The binder covers a mixed surface on a nucleoside 2-deoxyribosyltransferase from Pseudomonadota: an N-terminal stretch offering hydrophobic side chains and backbone groups, beside helices rich in charged residues. All structures and outcomes here come from computation, not from experiment.

Target: MFEIVEAGKGFYLASRASIPERSAQWRHLRDEKGWNIISTWIDEAGAGETACFGELWSRIKGEISGASCLLLYVEPDDFPLKGALVEVGLAMGEGIPIYVAAPGITLEGLTMRPLGSWVIHPTVTVFQSLDDALEAAAKHPGVRKVI

Starting binder, the first incumbent: SAEKIYKKLEKGLKRAKKDLGLVVTPDAKKRIRRYVNAALRKAKKAKDPEKKIKIIVQAANTLLNDAKSSPKDPKKAGELIKKYRKEFKEVLKQ

Co-folded model of the target and the binder:
Amino acid sequence: MFEIVEAGKGFYLASRASIPERSAQWRHLRDEKGWNIISTWIDEAGAGETACFGELWSRIKGEISGASCLLLYVEPDDFPLKGALVEVGLAMGEGIPIYVAAPGITLEGLTMRPLGSWVIHPTVTVFQSLDDALEAAAKHPGVRKVI
Amino acid sequence: SAEKIYKKLEKGLKRAKKDLGLVVTPDAKKRIRRYVNAALRKAKKAKDPEKKIKIIVQAANTLLNDAKSSPKDPKKAGELIKKYRKEFKEVLKQ
């Protein structure tokens, strides 16, 4: 069954934008696997295609505000997180669920290094795999289209 | 009838790309051209009419999302998003 979803409904995917192979993976999930990823940055293949970073961050804020949830994907080599933490903060402020896919990352101590104590917030759930984070996100309306 | 549905969706997507391209930011217009044209080519090559429909519907959803996210003319973009969402939904009912 095929569905035209309400524009802006789906999940916001945050990950390191400077890795073209990673944004291609997200486009593949959206275009071939039916995941309703609403992040427009994944079509810009990282930096260099936007002429205005102020416009970019206004766009991101609007996208997160309308999303059913946010999924943050992070690998050990992605630290320190910079823009991704701003995106997480926007999602936390909106009160939407935040799913963190953190393969290869062990959280340690009271502050949950290297992610940070923010992962203890009630809206945040951390997973060791992308697939588990995606399955959690799939419980929300508009996140996955029928394949 | 799946082939008829595909042909109607294909025509609608081409028109939506043109119309929404006029009311979104220049960067959004560039993104829209890229992924819509890729989807049109891929759907043309697909063997199965239901796969063709799937590809076009995914591109339509991406297009409407991008237009909502990146309007140059928010009022006109909103009107066109509503128009094309209704059109695509009606075609899929057939």
């Amino acid at each position: 069954m095929f569905e035209i979803v309400e524009a802006g409904k789906g999940f916001y995917l945050a990950s390191r934008a400077s890795i073209p192979e990673r944004s291609a993976q997200w486009r593949h999930l959206r275009d071939e696997k039916g995941w309703n990823i609403i992040s427009t940055w994944i079509d810009e293949a990282g930096a260099g295609e936007t002429a205005c970073f102020g416009e970019l961050w206004s766009r991101i804020k609007g996208e997160i505000s309308g999303a059913s949830c946010l999924l943050l994907y992070v690998e050990p080599d992605d630290f320190p997180l910079k823009g991704a933490l701003v995106e997480v903060g926007l999602a936390m402020g909106e009160g939407i669920p935040i799913y963190v896919a953190a393969p290869g990352i062990t959280l340690e101590g009271l502050t949950m290094r290297p992610l940070g104590s923010w992962v203890i917030h009630p809206t945040v759930t951390v997973f060791q795999s992308l697939d588990d984070a995606l399955e959690a996100a799939a419980k929300h309306p508009g996140v996955r289209k029928v394949i | 009838s799946a082939e008829k549905i595909y042909k109607k969706l294909e025509k609608g997507l081409k028109r939506a790309k043109k119309d929404l391209g006029l009311v979104v930011t220049p960067d959004a217009k560039k993104r829209i051209r890229r992924y819509v044209n890729a989807a049109l080519r891929k759907a043309k090559k697909a063997k199965d009419p239901e796969k063709k429909i799937k590809i076009i519907v995914q591109a339509a959803n991406t297009l409407l999302n991008d237009a909502k996210s990146s309007p140059k003319d928010p009022k006109k973009a909103g009107e066109l998003i509503k128009k094309y969402r209704k059109e695509f939904k009606e075609v899929l009912k057939q």

The first candidate is D27G/T62R. Binder D27 hydrogen-bonds to the target's A51 backbone, near acidic E44 and E55, and binder T62 rests on target R30. The calculation strongly disfavors the pair and finds no reliable pose. Glycine may loosen helix 2, or arginine may be repelled by R30.

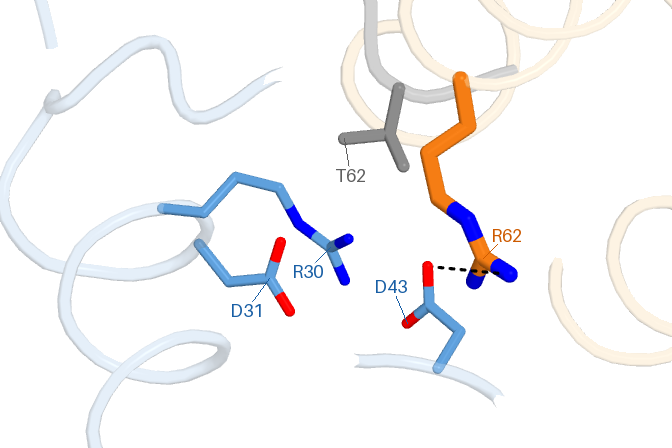
T62R near target R30, D31 and D43, with the old side chain gray, the new one orange and target residues blue. Throughout, dashed lines are the polar contacts of just the one model drawn; the discussion ignores those that don't recur across predictions.

A60I/N65L alters helix 3, where A60 grazes target I4 and N65 hydrogen-bonds to the target's G8 and I38 backbone. The modelled interaction gets much weaker, with no dependable placement. Leucine cannot make those bonds, a plausible cost, though isoleucine may also crowd its surroundings.

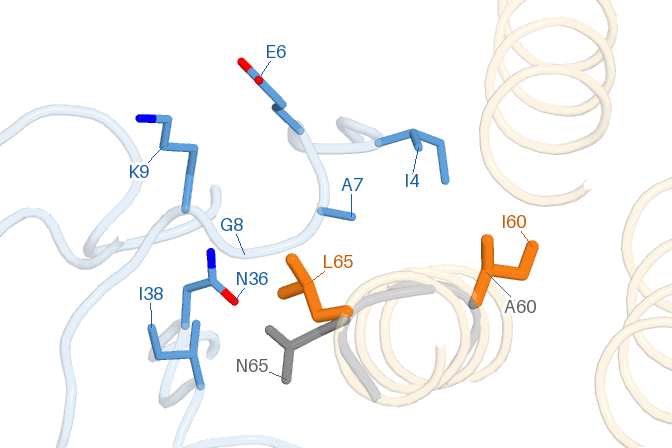
A60I/N65L overlaid on the incumbent's pose, near target I4, G8 and I38.

I53V/T62R shortens a side chain lying on target F2 and again replaces the threonine against target R30. It comes out behind in the prediction. The binder shifts: V53 scarcely reaches F2, R62 settles on target D43, and binder R31 trades its salt bridge with target E44 for one with E55. Thinner coverage of F2 or the rearrangement could be responsible.

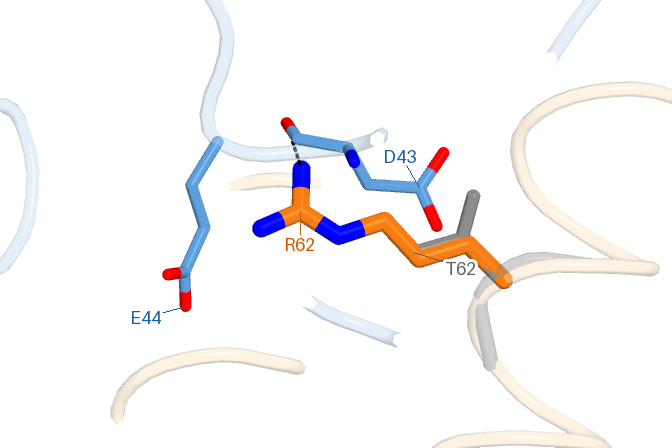
T62R near target D43 and E44, with the old binder overlaid on the new pose.

In R31K/S69A, the original arginine lies against target D43 and forms a salt bridge with E44, while the serine hydrogen-bonds to target E63. This candidate falls far behind in the prediction and has no convincing pose. Lysine keeps the charge but may not reproduce arginine's reach and broad contact; the serine's share is unresolved.

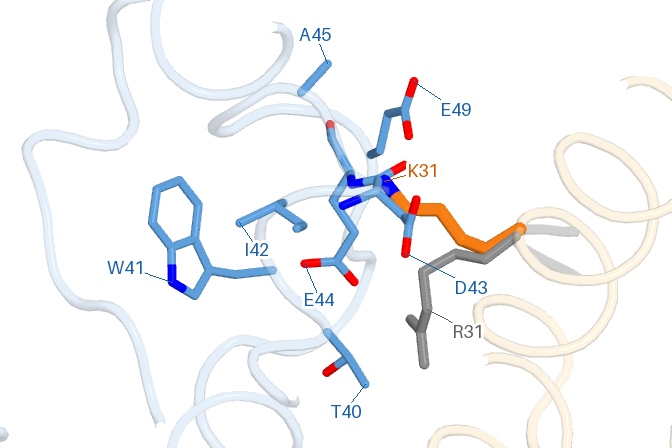
R31K overlaid on the incumbent's pose, near target D43 and E44.

N65M/S69D replaces the binder's links to the target's G8 and I38 backbone and to E63. It is heavily disfavored by the calculation, which cannot place it with confidence. Methionine lacks the asparagine's amide, and aspartate would probably repel E63.

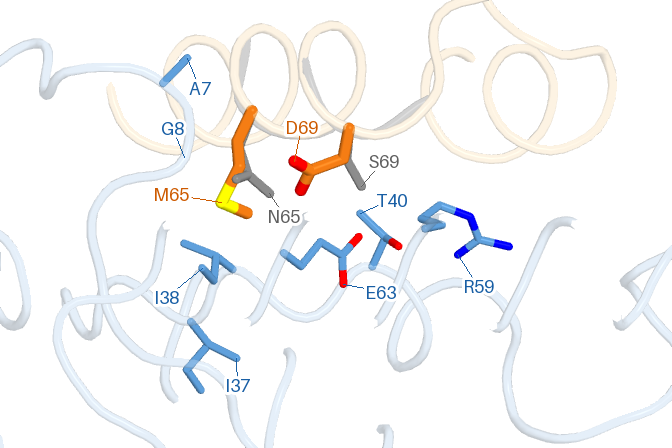
N65M/S69D overlaid on the incumbent's pose, near target G8, I38 and E63.

N65F/S69R changes the same two hydrogen-bonding residues. The modelled interaction weakens sharply, and the pose is again uncertain. Arginine could complement target E63, but target R59 is also nearby, and phenylalanine is another hydrophobe facing backbone groups that probably need a polar partner.

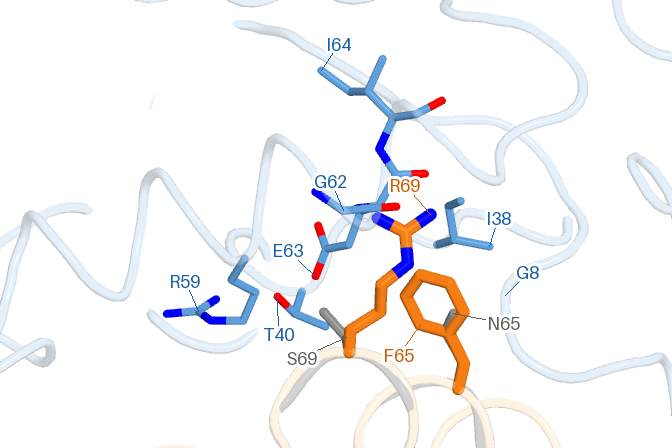
N65F/S69R overlaid on the incumbent's pose, near target G8, I38, R59 and E63.

Next comes R34A/T62D. Binder R34 bonds to the target's D43 backbone and pairs with E49; T62 touches target R30. The prediction puts the candidate far behind, without a trustworthy pose. Alanine gives up the arginine's interactions, and aspartate, although complementary to R30, may sit too near target D31 and D43.

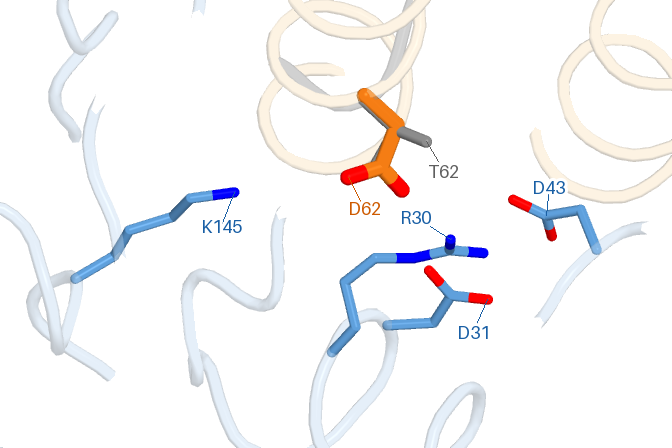
T62D overlaid on the incumbent's pose, near target R30, D31 and D43.

I53M/D66L changes the isoleucine on target F2 and an aspartate that rests on target T40, close to the like charge of D43. The calculation disfavors it by a wide margin. M53 still covers F2, but L66 only brushes T40, binder Y35 leaves target D43, and binder Q58 loses its hydrogen bond to target K145. Any relief of repulsion seems outweighed by a poorer fit.

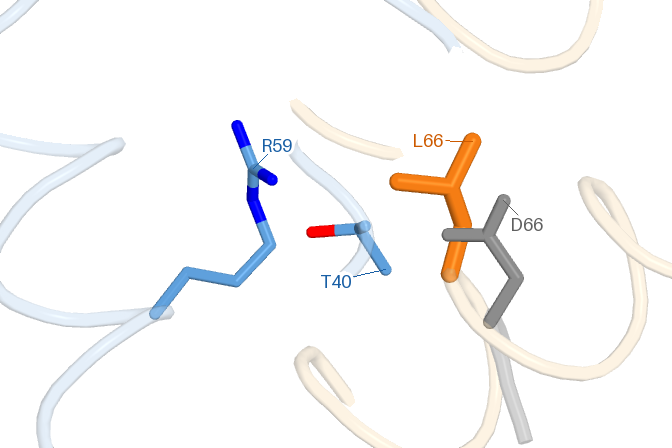
D66L near target T40 and R59.

In K42R/N61L, the lysine being replaced pairs with target E32, and the asparagine hydrogen-bonds to the target's E3 and V5 backbone while touching I4 and K145. The modelled interaction becomes far weaker, with no credible pose. Since arginine preserves the charge, losing the amide is the likelier cause, though it is not isolated.

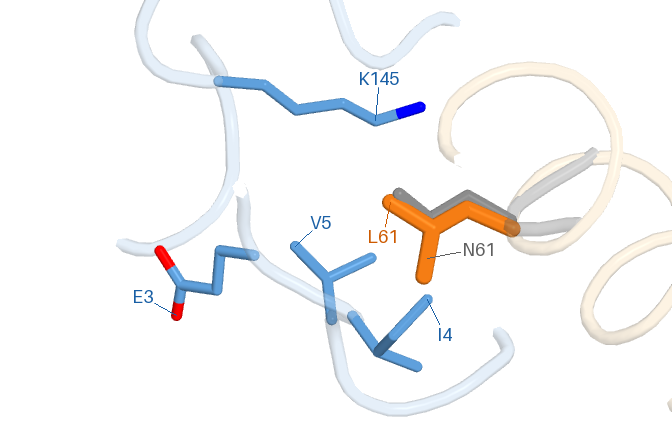
N61L overlaid on the incumbent's pose, near target E3, I4, V5 and K145.

D27Q/Q58Y removes the binder's negative charge near target E44 and E55, along with the glutamine bonded to target K145. It trails badly in the prediction, and no firm pose emerges. Tyrosine may be too bulky here, or glutamine may miss the aspartate's bond to the target's A51 backbone.

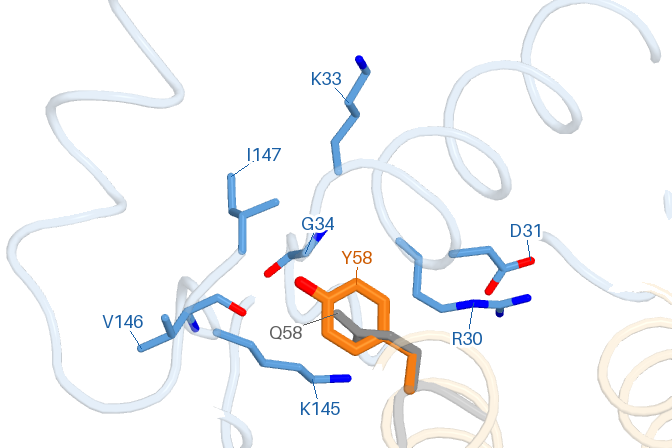
Q58Y overlaid on the incumbent's pose, near target R30, D31 and K145.

D27N/R34Y alters helix 2 residues that bond to the target's A51 and D43 backbone, respectively. The calculation is strongly against it and leaves its placement in doubt. Asparagine is a mild substitution, so suspicion falls on the tyrosine, which cannot keep the salt bridge to target E49.

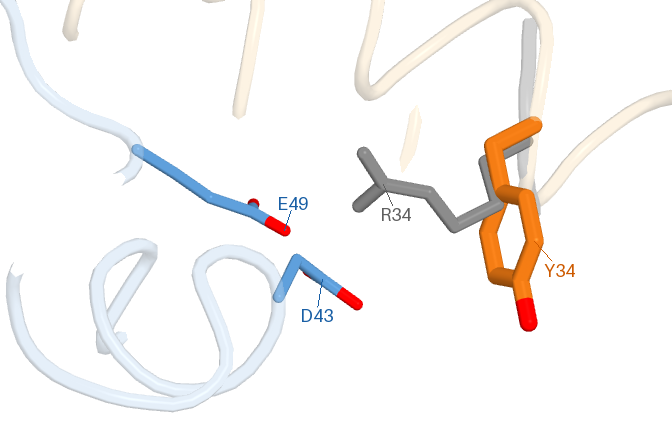
R34Y overlaid on the incumbent's pose, near target D43 and E49.

R31P/A60V replaces the arginine paired with target E44 and the alanine skimming target I4. The modelled interaction is much weaker, and there is no reliable pose. Proline removes the charge and probably distorts helix 2, which obscures any effect of the valine.

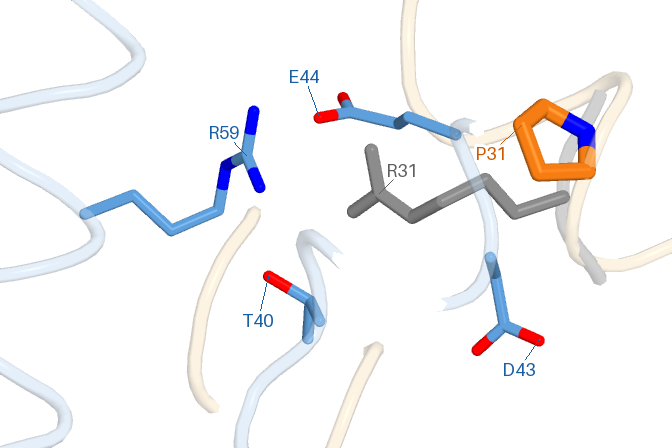
R31P overlaid on the incumbent's pose, near target D43, E44 and R59.

N61Q/S69A lengthens the amide bonded to the target's E3 and V5 backbone and removes the hydroxyl bonded to target E63. The calculation favors it, and it becomes the incumbent. Q61 keeps the V5 bond, gives up E3 and reaches target N36, while A69 lies against target R59 and E63. Binder N65 swaps its I38 bond for one to N36, and binder Q58 loses its bond to K145. The longer amide may seat helix 3 better, but neither change can be credited alone. Since A69 is acceptable here, R31K looks the likelier problem in their earlier pairing.

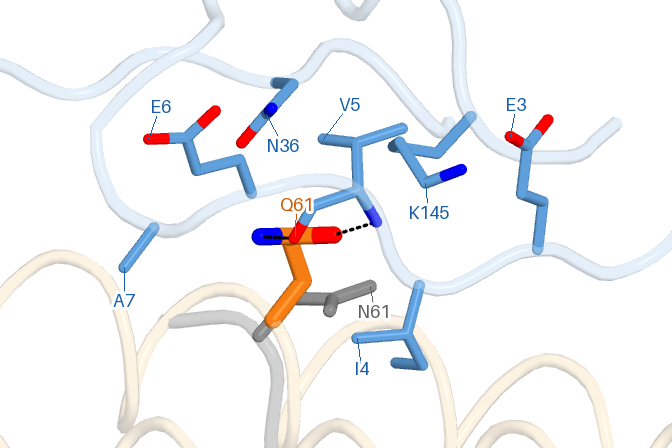
N61Q near target E3, V5, N36 and K145.

Q61R/R85G changes that glutamine, bonded to the target's V5 backbone, and a helix 4 arginine that bonds to the target's I4 and V5 backbone and lies on E6. It comes out far behind in the prediction, with no secure pose. R61 would bring positive charge toward target K145, and glycine likely strips packing from I4 while destabilizing the helix.

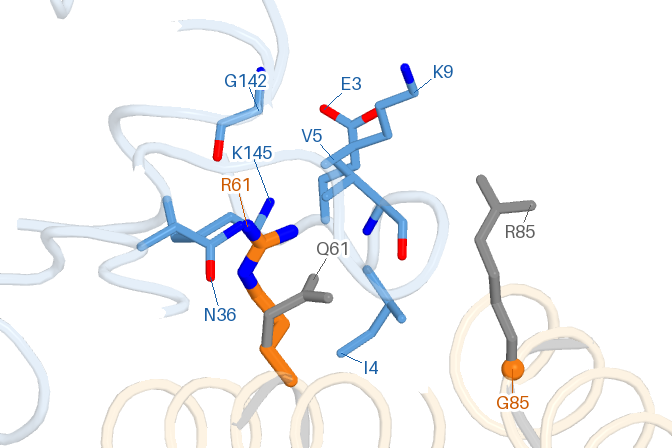
Q61R/R85G overlaid on the incumbent's pose, near target I4, V5 and K145.

Q58N/R85L replaces the same arginine and a glutamine that now only skims target R30, D31 and G34. The modelled interaction gets stronger, so both changes join the incumbent. N58 nestles against target D31 and hydrogen-bonds to its backbone. L85 covers target I4 and E6, and binder Q61, F88 and K89 also close onto I4. The shorter amide seems to fit its site, and packing at 85 apparently can stand in for hydrogen bonds, though the two contributions are not separated.

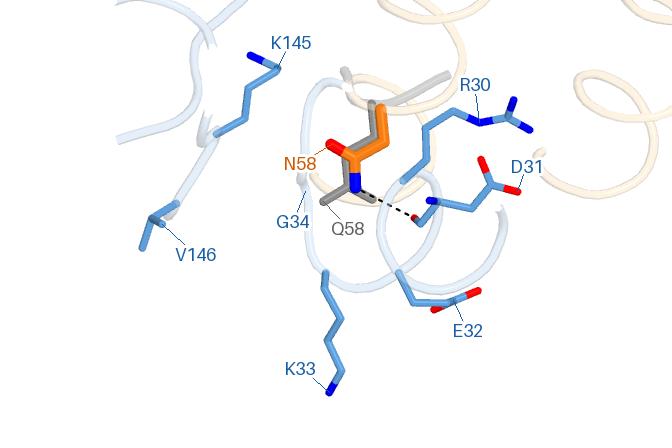
Q58N near target R30, D31 and G34.

Q61N/K89R shortens the glutamine spanning target I4, V5, N36 and K145, and replaces a lysine that touches target I4 and pairs with E6. It is disfavored by the calculation. R89 keeps the salt bridge and adds a bond to the I4 backbone, but N61, while holding V5, no longer reaches N36 or K145. Binder N58 and L92 also lose packing on target D31 and I4, respectively. This is consistent with position 61 needing glutamine's length, although arginine may contribute.

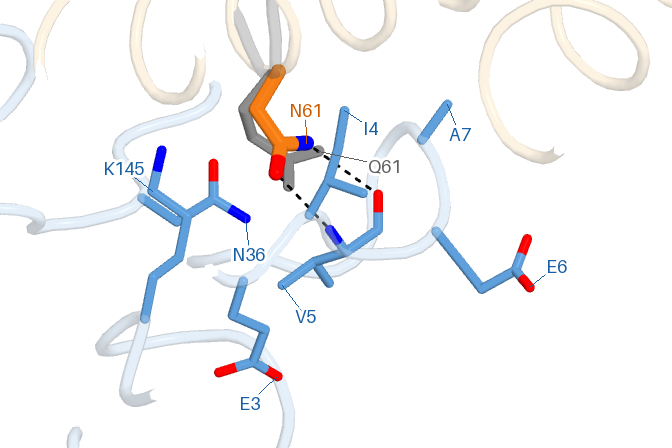
Q61N near target V5, N36 and K145.

The best design overall carries Q58N/N61Q/S69A/R85L. It comes out far ahead of the start in the prediction, with a confidently modelled interface.

Final binder: SAEKIYKKLEKGLKRAKKDLGLVVTPDAKKRIRRYVNAALRKAKKAKDPEKKIKIIVNAAQTLLNDAKASPKDPKKAGELIKKYLKEFKEVLKQ

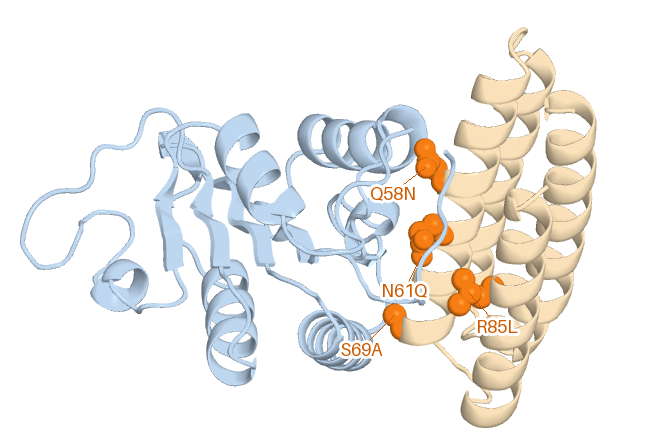
The final complex, with the target pale blue, the binder pale orange and side chains that differ from the start as orange spheres.

Because the changes came in pairs, the lessons for single positions are inferences. The predictions favor hydrophobic cover over the target's F2 and I4, supplied by binder I53, L85, F88 and L92. They also favor helix 3 amides of suitable length facing the target's backbone: asparagine at 58 for D31, glutamine at 61 for V5 and asparagine at 65 for G8, the latter two also reaching N36. Around this core, the favored design keeps binder R31, K42 and K89 paired with target E44, E32 and E6, with small residues at 60, 62 and 69. On the calculation's evidence, avoid hydrophobes in place of the amides, charge at 61 or 62, and glycine or proline in the contacting helices.